How does a small helical protein grip a surface where oily side chains sit among charged ones? That was the problem posed by this site on a MerR family transcriptional regulator from Alphaproteobacteria. Burying a phenylalanine or leucine is generally favorable, but stripping water from the arginine or aspartate next door is costly unless a suitable partner takes its place.

The target sequence was: MTAATYSIRDLADAFDVSLRTLRFYEGRGLIAPQRRGNRRIYSSADRERLQRILQLARFDFSLSEIARLLLLDPASQTMQSALLTRLRELDDDIAARTKARNELRDILARKNLAEVA

The starting design, an 88-residue minibinder, was: VSFFFDEFYDLIEFAKFFGFDELAAALEALLAKAAGLGLDDFLRYLNDIFKRFQRSYGDSDDFRFFYNNYASRLLRRFRRRLRRRRRR

Structure prediction before any mutation:
Amino acid sequence: MTAATYSIRDLADAFDVSLRTLRFYEGRGLIAPQRRGNRRIYSSADRERLQRILQLARFDFSLSEIARLLLLDPASQTMQSALLTRLRELDDDIAARTKARNELRDILARKNLAEVA
Amino acid sequence: VSFFFDEFYDLIEFAKFFGFDELAAALEALLAKAAGLGLDDFLRYLNDIFKRFQRSYGDSDDFRFFYNNYASRLLRRFRRRLRRRRRR
């Protein structure tokens, strides 16, 4: 099997991001496709790297944090510590949202809106 | 304090790269007066900036990506810091 290569449009479509976002990531040094003339050629490794960038973004890491994390061994103590800290922050956000939802639910129950309906 | 200034500079860089020039200018203006603001006021102004530009740029895929991945994260970090300050 020949190694898969991708155009910028292939990656934009696969990950539902704009072409400009991919160019922004390249300018920031997060991905580095090969060039064939004026066309960008992304390898399978580039695709995996983009997938990891977007995954870390979904965990609310900043672009600067993602750049540093991509330099780390995935099994390193530093990587594990960063992920655990992020997990605790996400748990805090969930707790705050849950508290707000519970307060709203209590307000609605006190007003007897469910009984009237 | 210095942590979210780094993220704030990233937001400004993003806005300039994508051509959101008025957004970039508004963020720079807020940054310039940040030392004179309490955290509550800074967050209120920042949120107002994002709301204003959601009306202007809301249909842009680039703006939606920017907001979901950078702007909203920064707002959440500010809200966490406010919660910690209120719990003594």
């Amino acid at each position: 099997m020949t190694a898969a290569t991708y155009s910028i449009r292939d990656l934009a479509d696969a990950f539902d991001v704009s072409l400009r976002t991919l160019r922004f990531y390249e300018g920031r040094g997060l991905i580095a496709p090969q060039r064939r003339g004026n066309r960008r050629i992304y390898s399978s490794a580039d695709r995996e790297r983009l997938q990891r960038i977007l995954q870390l973004a979904r965990f609310d890491f900043s672009l600067s944090e993602i750049a540093r994390l991509l330099l780390l061994d995935p099994a390193s103590q530093t990587m594990q510590s960063a992920l655990l800290t992020r997990l605790r922050e996400l748990d805090d956000d969930i707790a705050a949202r849950t508290k707000a939802r519970n307060e709203l639910r209590d307000i609605l129950a006190r007003k007897n809106l469910a009984e009237v309906a | 304090v210095s942590f979210f200034f780094d993220e704030f500079y990233d937001l400004i860089e993003f806005a300039k790269f994508f051509g959101f020039d008025e957004l970039a200018a508004a963020l720079e203006a807020l940054l310039a007066k940040a030392a004179g603001l309490g955290l509550d006021d800074f967050l209120r102004y920042l949120n107002d900036i994002f709301k204003r530009f959601q009306r202007s740029y809301g249909d842009s895929d680039d703006f939606r990506f920017f907001y979901n991945n950078y702007a909203s994260r920064l707002l959440r970090r500010f809200r966490r810091r406010l919660r910690r300050r209120r719990r003594r």

Every structure and binding outcome described here was predicted by computer, and none was measured. A script chose the substitutions, and each mutant was compared with the parent sequence, meaning the best design up to that point. The starting design could not be placed reliably on the target, so its residues had no assignable contacts.

The first mutant changed phenylalanine 17 to arginine in the binder's first helix. It was predicted to bind more weakly and was dropped. Its position on the target remained uncertain, leaving no contacts to explain the result.

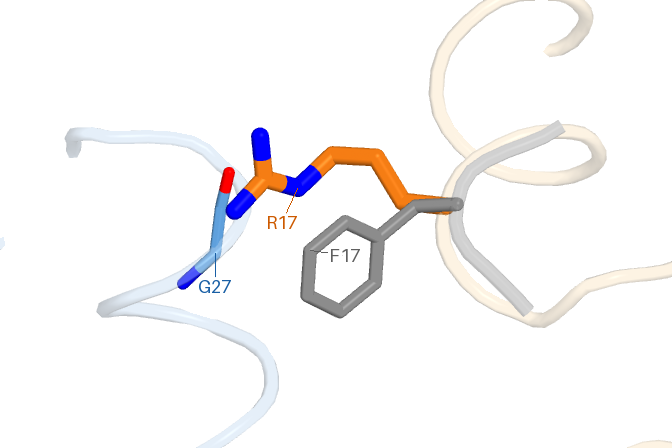
Phenylalanine 17 to arginine near target Gly27, with the old binder overlaid on the new pose, the old side chain in gray, the new one in orange and the target in blue. Dashes in these pictures mark polar contacts in a single prediction; the description keeps to bonds found in a majority of the models.

In the same helix, glutamate 13 to isoleucine exchanged an acid for a branched hydrocarbon. Predicted binding was reduced, again without a dependable model of the complex.

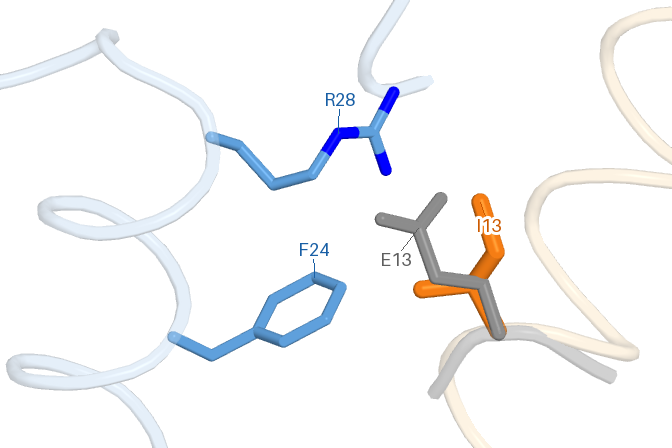
Glutamate 13 to isoleucine, with target Phe24 and Arg28.

Next, phenylalanine 17 to leucine was paired with phenylalanine 18 to arginine. The modelled interaction got weaker. The binder still had no clear placement, and neither substitution could be singled out.

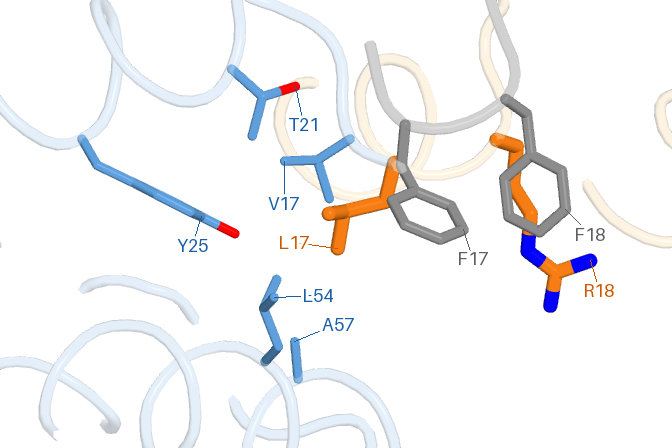
Phenylalanine 17 to leucine and phenylalanine 18 to arginine, with the old binder overlaid on the new pose beside target Val17, Thr21, Tyr25, Leu54 and Ala57.

Changing phenylalanine 18 to tryptophan kept that position aromatic but enlarged it. Predicted affinity was lower, and the bigger ring did not settle the binder's position.

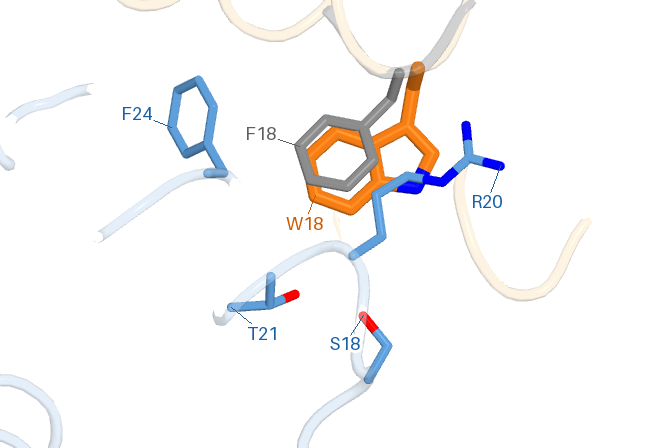
Phenylalanine 18 to tryptophan, with target Ser18, Arg20, Thr21 and Phe24.

In the binder's fourth helix, aspartate 62 to tyrosine replaced a short acid with a polar ring. This mutant was predicted to bind worse, in a complex too uncertain to suggest why.

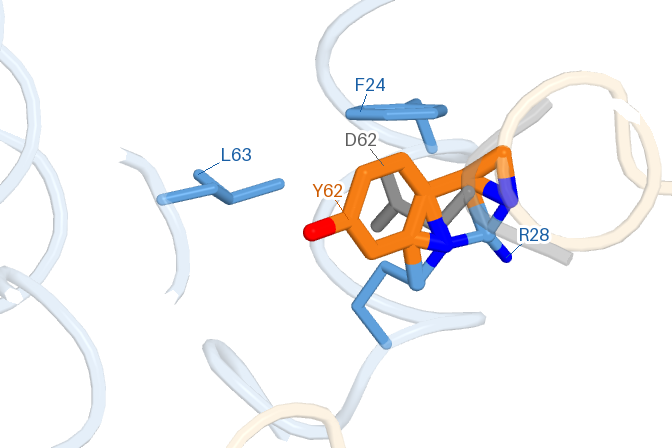
Aspartate 62 to tyrosine, with the old binder overlaid on the new pose near target Phe24, Arg28 and Leu63.

Aspartate 62 to tyrosine was then combined with phenylalanine 18 to aspartate. Predicted binding was reduced, with no trustworthy contacts to interpret. The starting design remained the parent sequence.

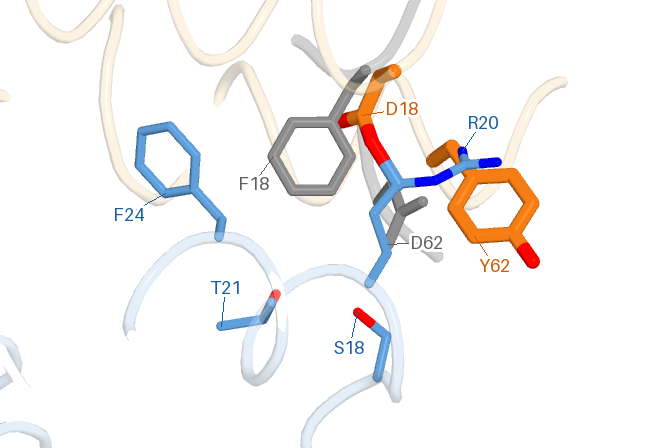
Phenylalanine 18 to aspartate and aspartate 62 to tyrosine, with target Ser18, Arg20, Thr21 and Phe24.

Another mutant joined aspartate 6 to glutamate, in the first helix, with tyrosine 70 to histidine, in the fourth. It was predicted to bind more tightly and became the parent sequence. The binder now took a definite position, with its Glu6 lying against target Ser64 and forming a salt bridge to target Arg68, while its His70 rested on target Leu63. Glutamate's extra carbon may have brought the charge within reach, or the smaller ring may have fitted better, but the substitutions were never tested separately.

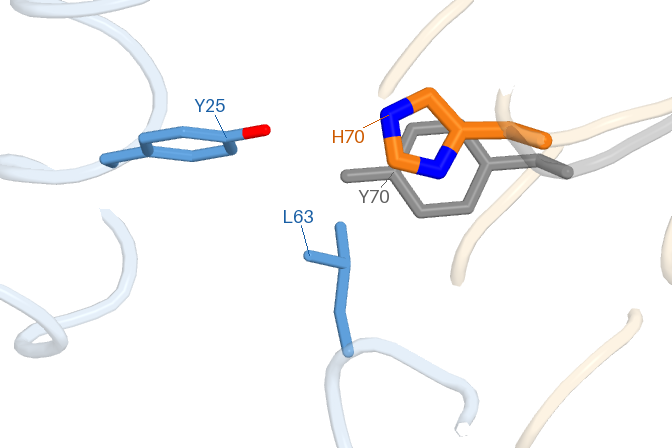
Tyrosine 70 to histidine, with target Tyr25 and Leu63.

Arginine 80 to histidine altered a fourth-helix residue that lay against target Glu89 and Asp93, forming a salt bridge with the latter, close to the positive charge of target Arg86. Predicted binding was essentially unchanged, so the arginine stayed. The histidine touched target Glu89 and Asp92, and binder His70 gained a hydrogen bond to target Tyr25. Relief from repulsion, along with small gains elsewhere, may have offset the lost salt bridge.

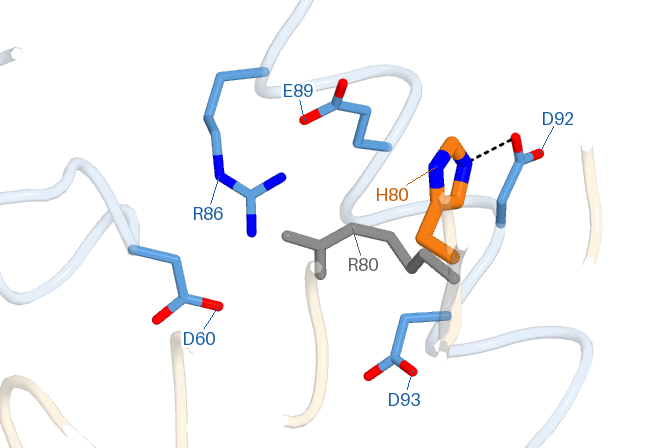
Arginine 80 to histidine, with target Asp60, Arg86, Glu89, Asp92 and Asp93.

Arginine 80 to tyrosine put a larger ring among the same mixed charges. Predicted affinity stayed about level, and the parent sequence was retained. The tyrosine met target Glu89 and Asp92 and hydrogen-bonded to the latter, suggesting that this patch could accommodate different polar side chains.

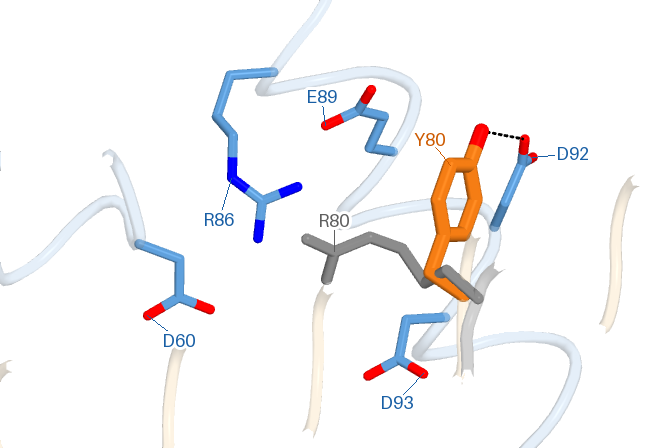
Arginine 80 to tyrosine, with target Asp60, Arg86, Glu89, Asp92 and Asp93.

Phenylalanine 18 to leucine replaced a residue that leaned on target Arg20 and Phe24 and made a backbone hydrogen bond to that arginine. The modelled interaction got much stronger, and the leucine was carried forward. It only grazed target Arg20 and Thr21, but other contacts appeared: binder Asp10 with target Leu63, binder Glu13 with target Phe24, and binder Phe65 with target Tyr25. A smaller nonpolar side chain probably let the surrounding interface close up, consistent with the earlier tryptophan result.

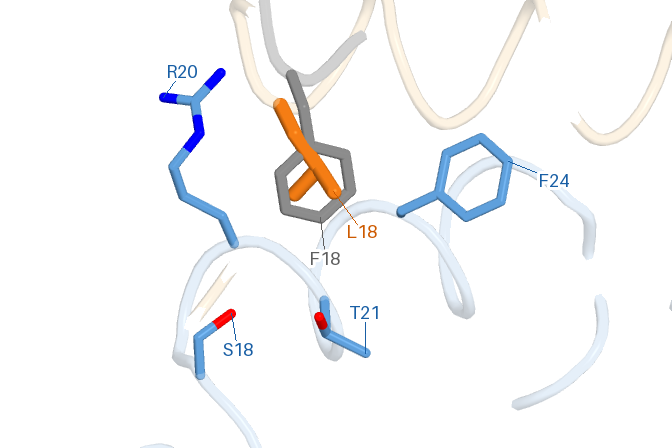
Phenylalanine 18 to leucine, with target Ser18, Arg20, Thr21 and Phe24.

In the fourth helix, phenylalanine 65 to leucine removed a ring nestled against target Val17, Thr21, Tyr25 and Leu54. This mutant was predicted to bind far worse and was discarded. The binder lost its defined placement, perhaps because a shorter, branched side chain fitted this largely nonpolar patch poorly.

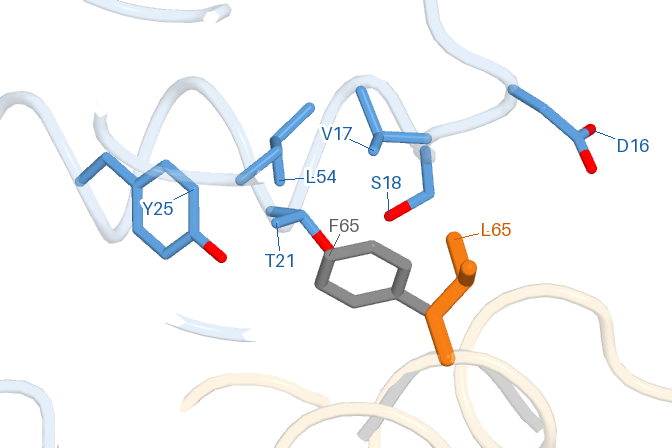
Phenylalanine 65 to leucine, with target Val17, Thr21, Tyr25 and Leu54.

Phenylalanine 65 to methionine offered the same patch an unbranched chain. Predicted binding was improved, making this the new parent sequence. Methionine kept only target Val17 and Thr21 from the ring's partners, but binder Asp62 now met target Arg20, and binder Arg64 hydrogen-bonded to the backbone of target Asp16. Its flexibility may have allowed a fit that neither a rigid ring nor a forked leucine could adopt.

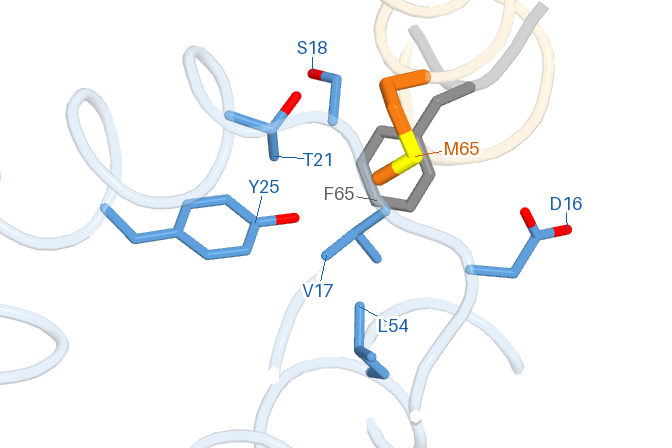
Phenylalanine 65 to methionine, with target Asp16, Val17, Thr21, Tyr25 and Leu54.

Aspartate 10 to serine came together with arginine 83 to methionine. In the first helix, the aspartate had formed a salt bridge with target Arg28, touched target Leu63 and hydrogen-bonded to target Ser64. In the fourth, the arginine had paired with target Asp93 and rested on target Ala96. Predicted affinity was lower, and neither substitution was kept. Serine still reached target Leu63 and Ser64, while methionine found no lasting partner. The missing salt bridges were a likely cause, although their shares could not be separated.

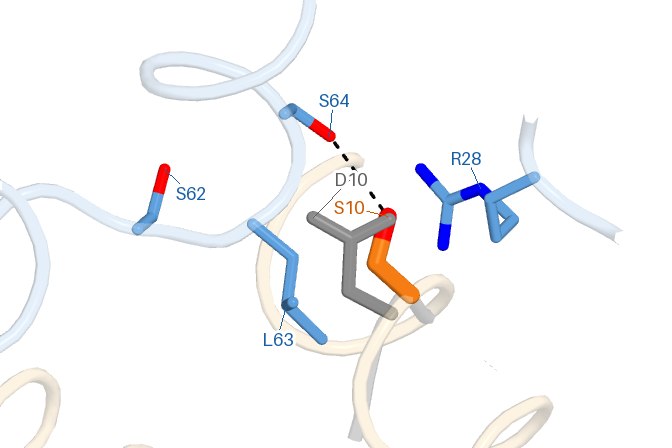
Aspartate 10 to serine, with target Arg28, Ser62, Leu63 and Ser64.

Leucine 18 to histidine changed a side chain that now sat against target Arg20. The modelled interaction got much weaker, so leucine stayed. The binder could no longer be placed reliably. A polar ring may have suited this spot poorly, much as the earlier mutants carrying arginine or aspartate here had also fallen behind.

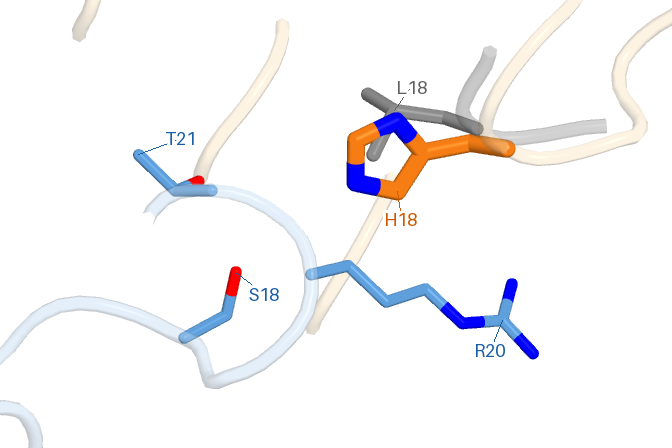
Leucine 18 to histidine, with target Ser18, Arg20 and Thr21.

One helical turn away, phenylalanine 14 to leucine trimmed a residue in contact with target Thr21 and Phe24. Predicted binding was sharply reduced, and the mutant was set aside. No well-defined complex remained, suggesting that the ring's broad face helped anchor the first helix.

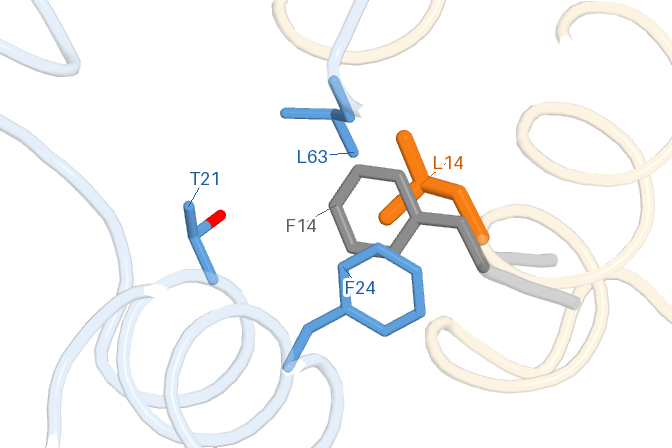
Phenylalanine 14 to leucine, with target Thr21, Phe24 and Leu63.

Aspartate 61 to tyrosine and arginine 83 to histidine both fell in the fourth helix. The aspartate had only brushed target Ser18, while the arginine engaged target Asp93 and Ala96. The mutant was predicted to bind more weakly and was not kept. Tyrosine hydrogen-bonded to target Asp16 and lay against target Val17 and Ser18, but binder Arg64 lost its hold on target Asp16, binder Met65 left target Thr21, and the histidine made no stable contact. The new interactions apparently did not repay those lost.

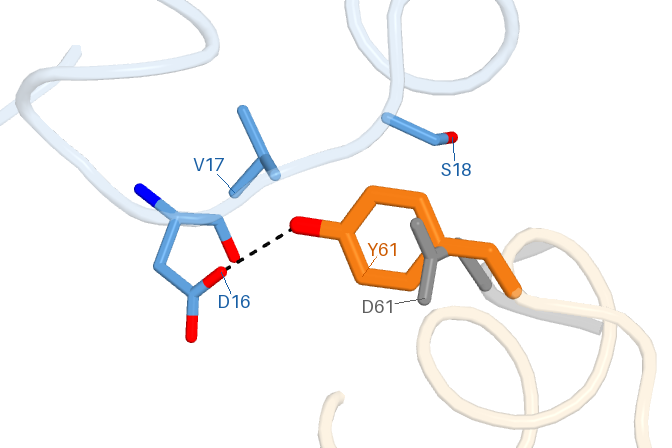
Aspartate 61 to tyrosine, with target Asp16, Val17 and Ser18.

Alanine 26 to glutamate, in the second helix, accompanied arginine 73 to glycine, in the fourth. The alanine had no persistent target contact. The arginine touched the target's Ala57, Arg58 and Asp60, with a hydrogen bond to the Ala57 backbone and a salt bridge to Asp60. Predicted affinity was higher, and both substitutions entered the parent sequence. The contacts did not explain this: the glutamate found no steady partner, the glycine scarcely reached target Asp60, and binder Arg80 lost a salt bridge to target Glu89.

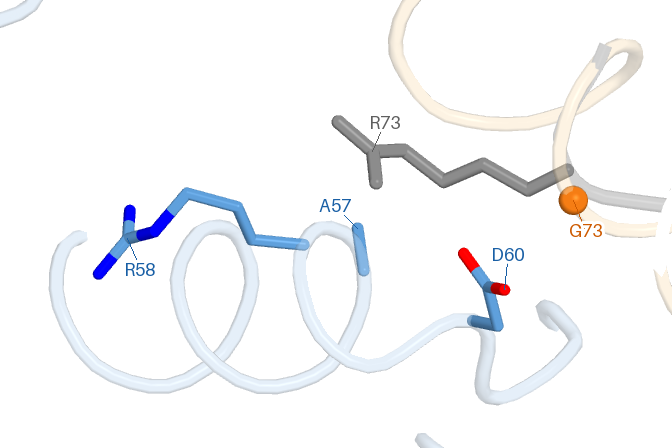
Arginine 73 to glycine, with target Ala57, Arg58 and Asp60.

Phenylalanine 17 to glutamate was tried with arginine 80 to isoleucine. The ring had lain across target Arg20, Arg23 and Phe24, while the arginine formed salt bridges with target Asp60 and Asp93. This mutant was predicted to bind far more weakly and was rejected. Glutamate retained only target Phe24, and isoleucine touched target Glu89 and Asp93 without pairing charges. Binder Glu13 also lost target Phe24 and Arg28. Because position 80 had tolerated other residues, the missing ring seemed the likelier cause, though isoleucine was never tested alone.

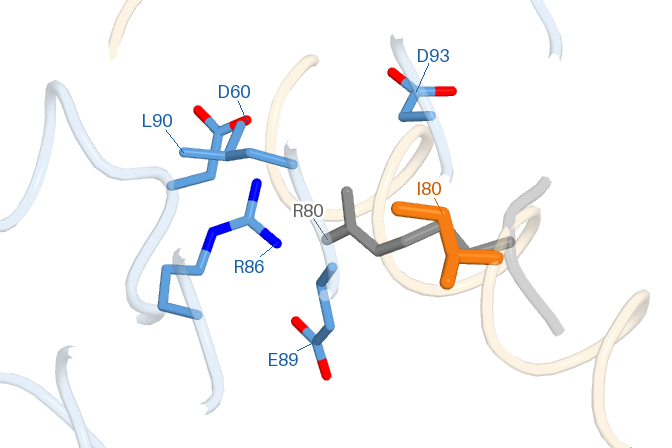
Arginine 80 to isoleucine, with target Asp60, Arg86, Glu89, Leu90 and Asp93.

The best design overall carried aspartate 6 to glutamate, phenylalanine 18 to leucine, alanine 26 to glutamate, phenylalanine 65 to methionine, tyrosine 70 to histidine and arginine 73 to glycine. It was predicted to bind far more tightly than the starting design, through a confidently modelled interface.

Its sequence was: VSFFFEEFYDLIEFAKFLGFDELAAELEALLAKAAGLGLDDFLRYLNDIFKRFQRSYGDSDDFRMFYNNHASGLLRRFRRRLRRRRRR

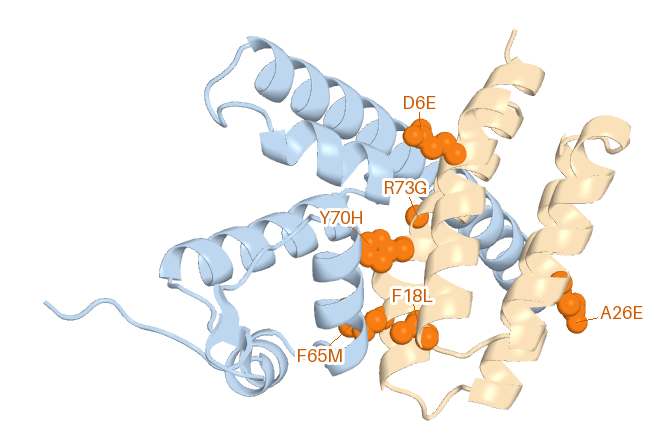
The whole final complex, with the target in pale blue, the binder in pale orange and the side chains that differ from the start as orange spheres.

Taken together, the predictions favored a binder whose first and fourth helices presented a carefully sized nonpolar center. Binder Phe14 and Phe17 supplied aromatic rings around target Phe24. Binder position 18 did best with a compact leucine beside target Arg20, and position 65 with a flexible methionine against target Val17 and Thr21. Binder His70 added a small ring that touched target Leu63 and hydrogen-bonded to target Tyr25.

Around that center, the favored design matched charges. Acids at binder positions 6, 10, 13 and 62 met target Arg68, Arg28 and Arg20, while binder arginines at 64, 76, 77, 80, 83 and 84 faced target Asp16, Asp60, Glu65, Glu89 and Asp93. Position 80 also accepted polar rings.

The predictions argued against leucine at binder positions 14 or 65, bulky or polar residues at 18, replacing the ring at 17, and giving up the salt bridges at 10 and 83 together. They also favored judging a substitution by the whole interface, since the side chains preferred at 18 and 65 touched less of the target themselves while their neighbors touched more.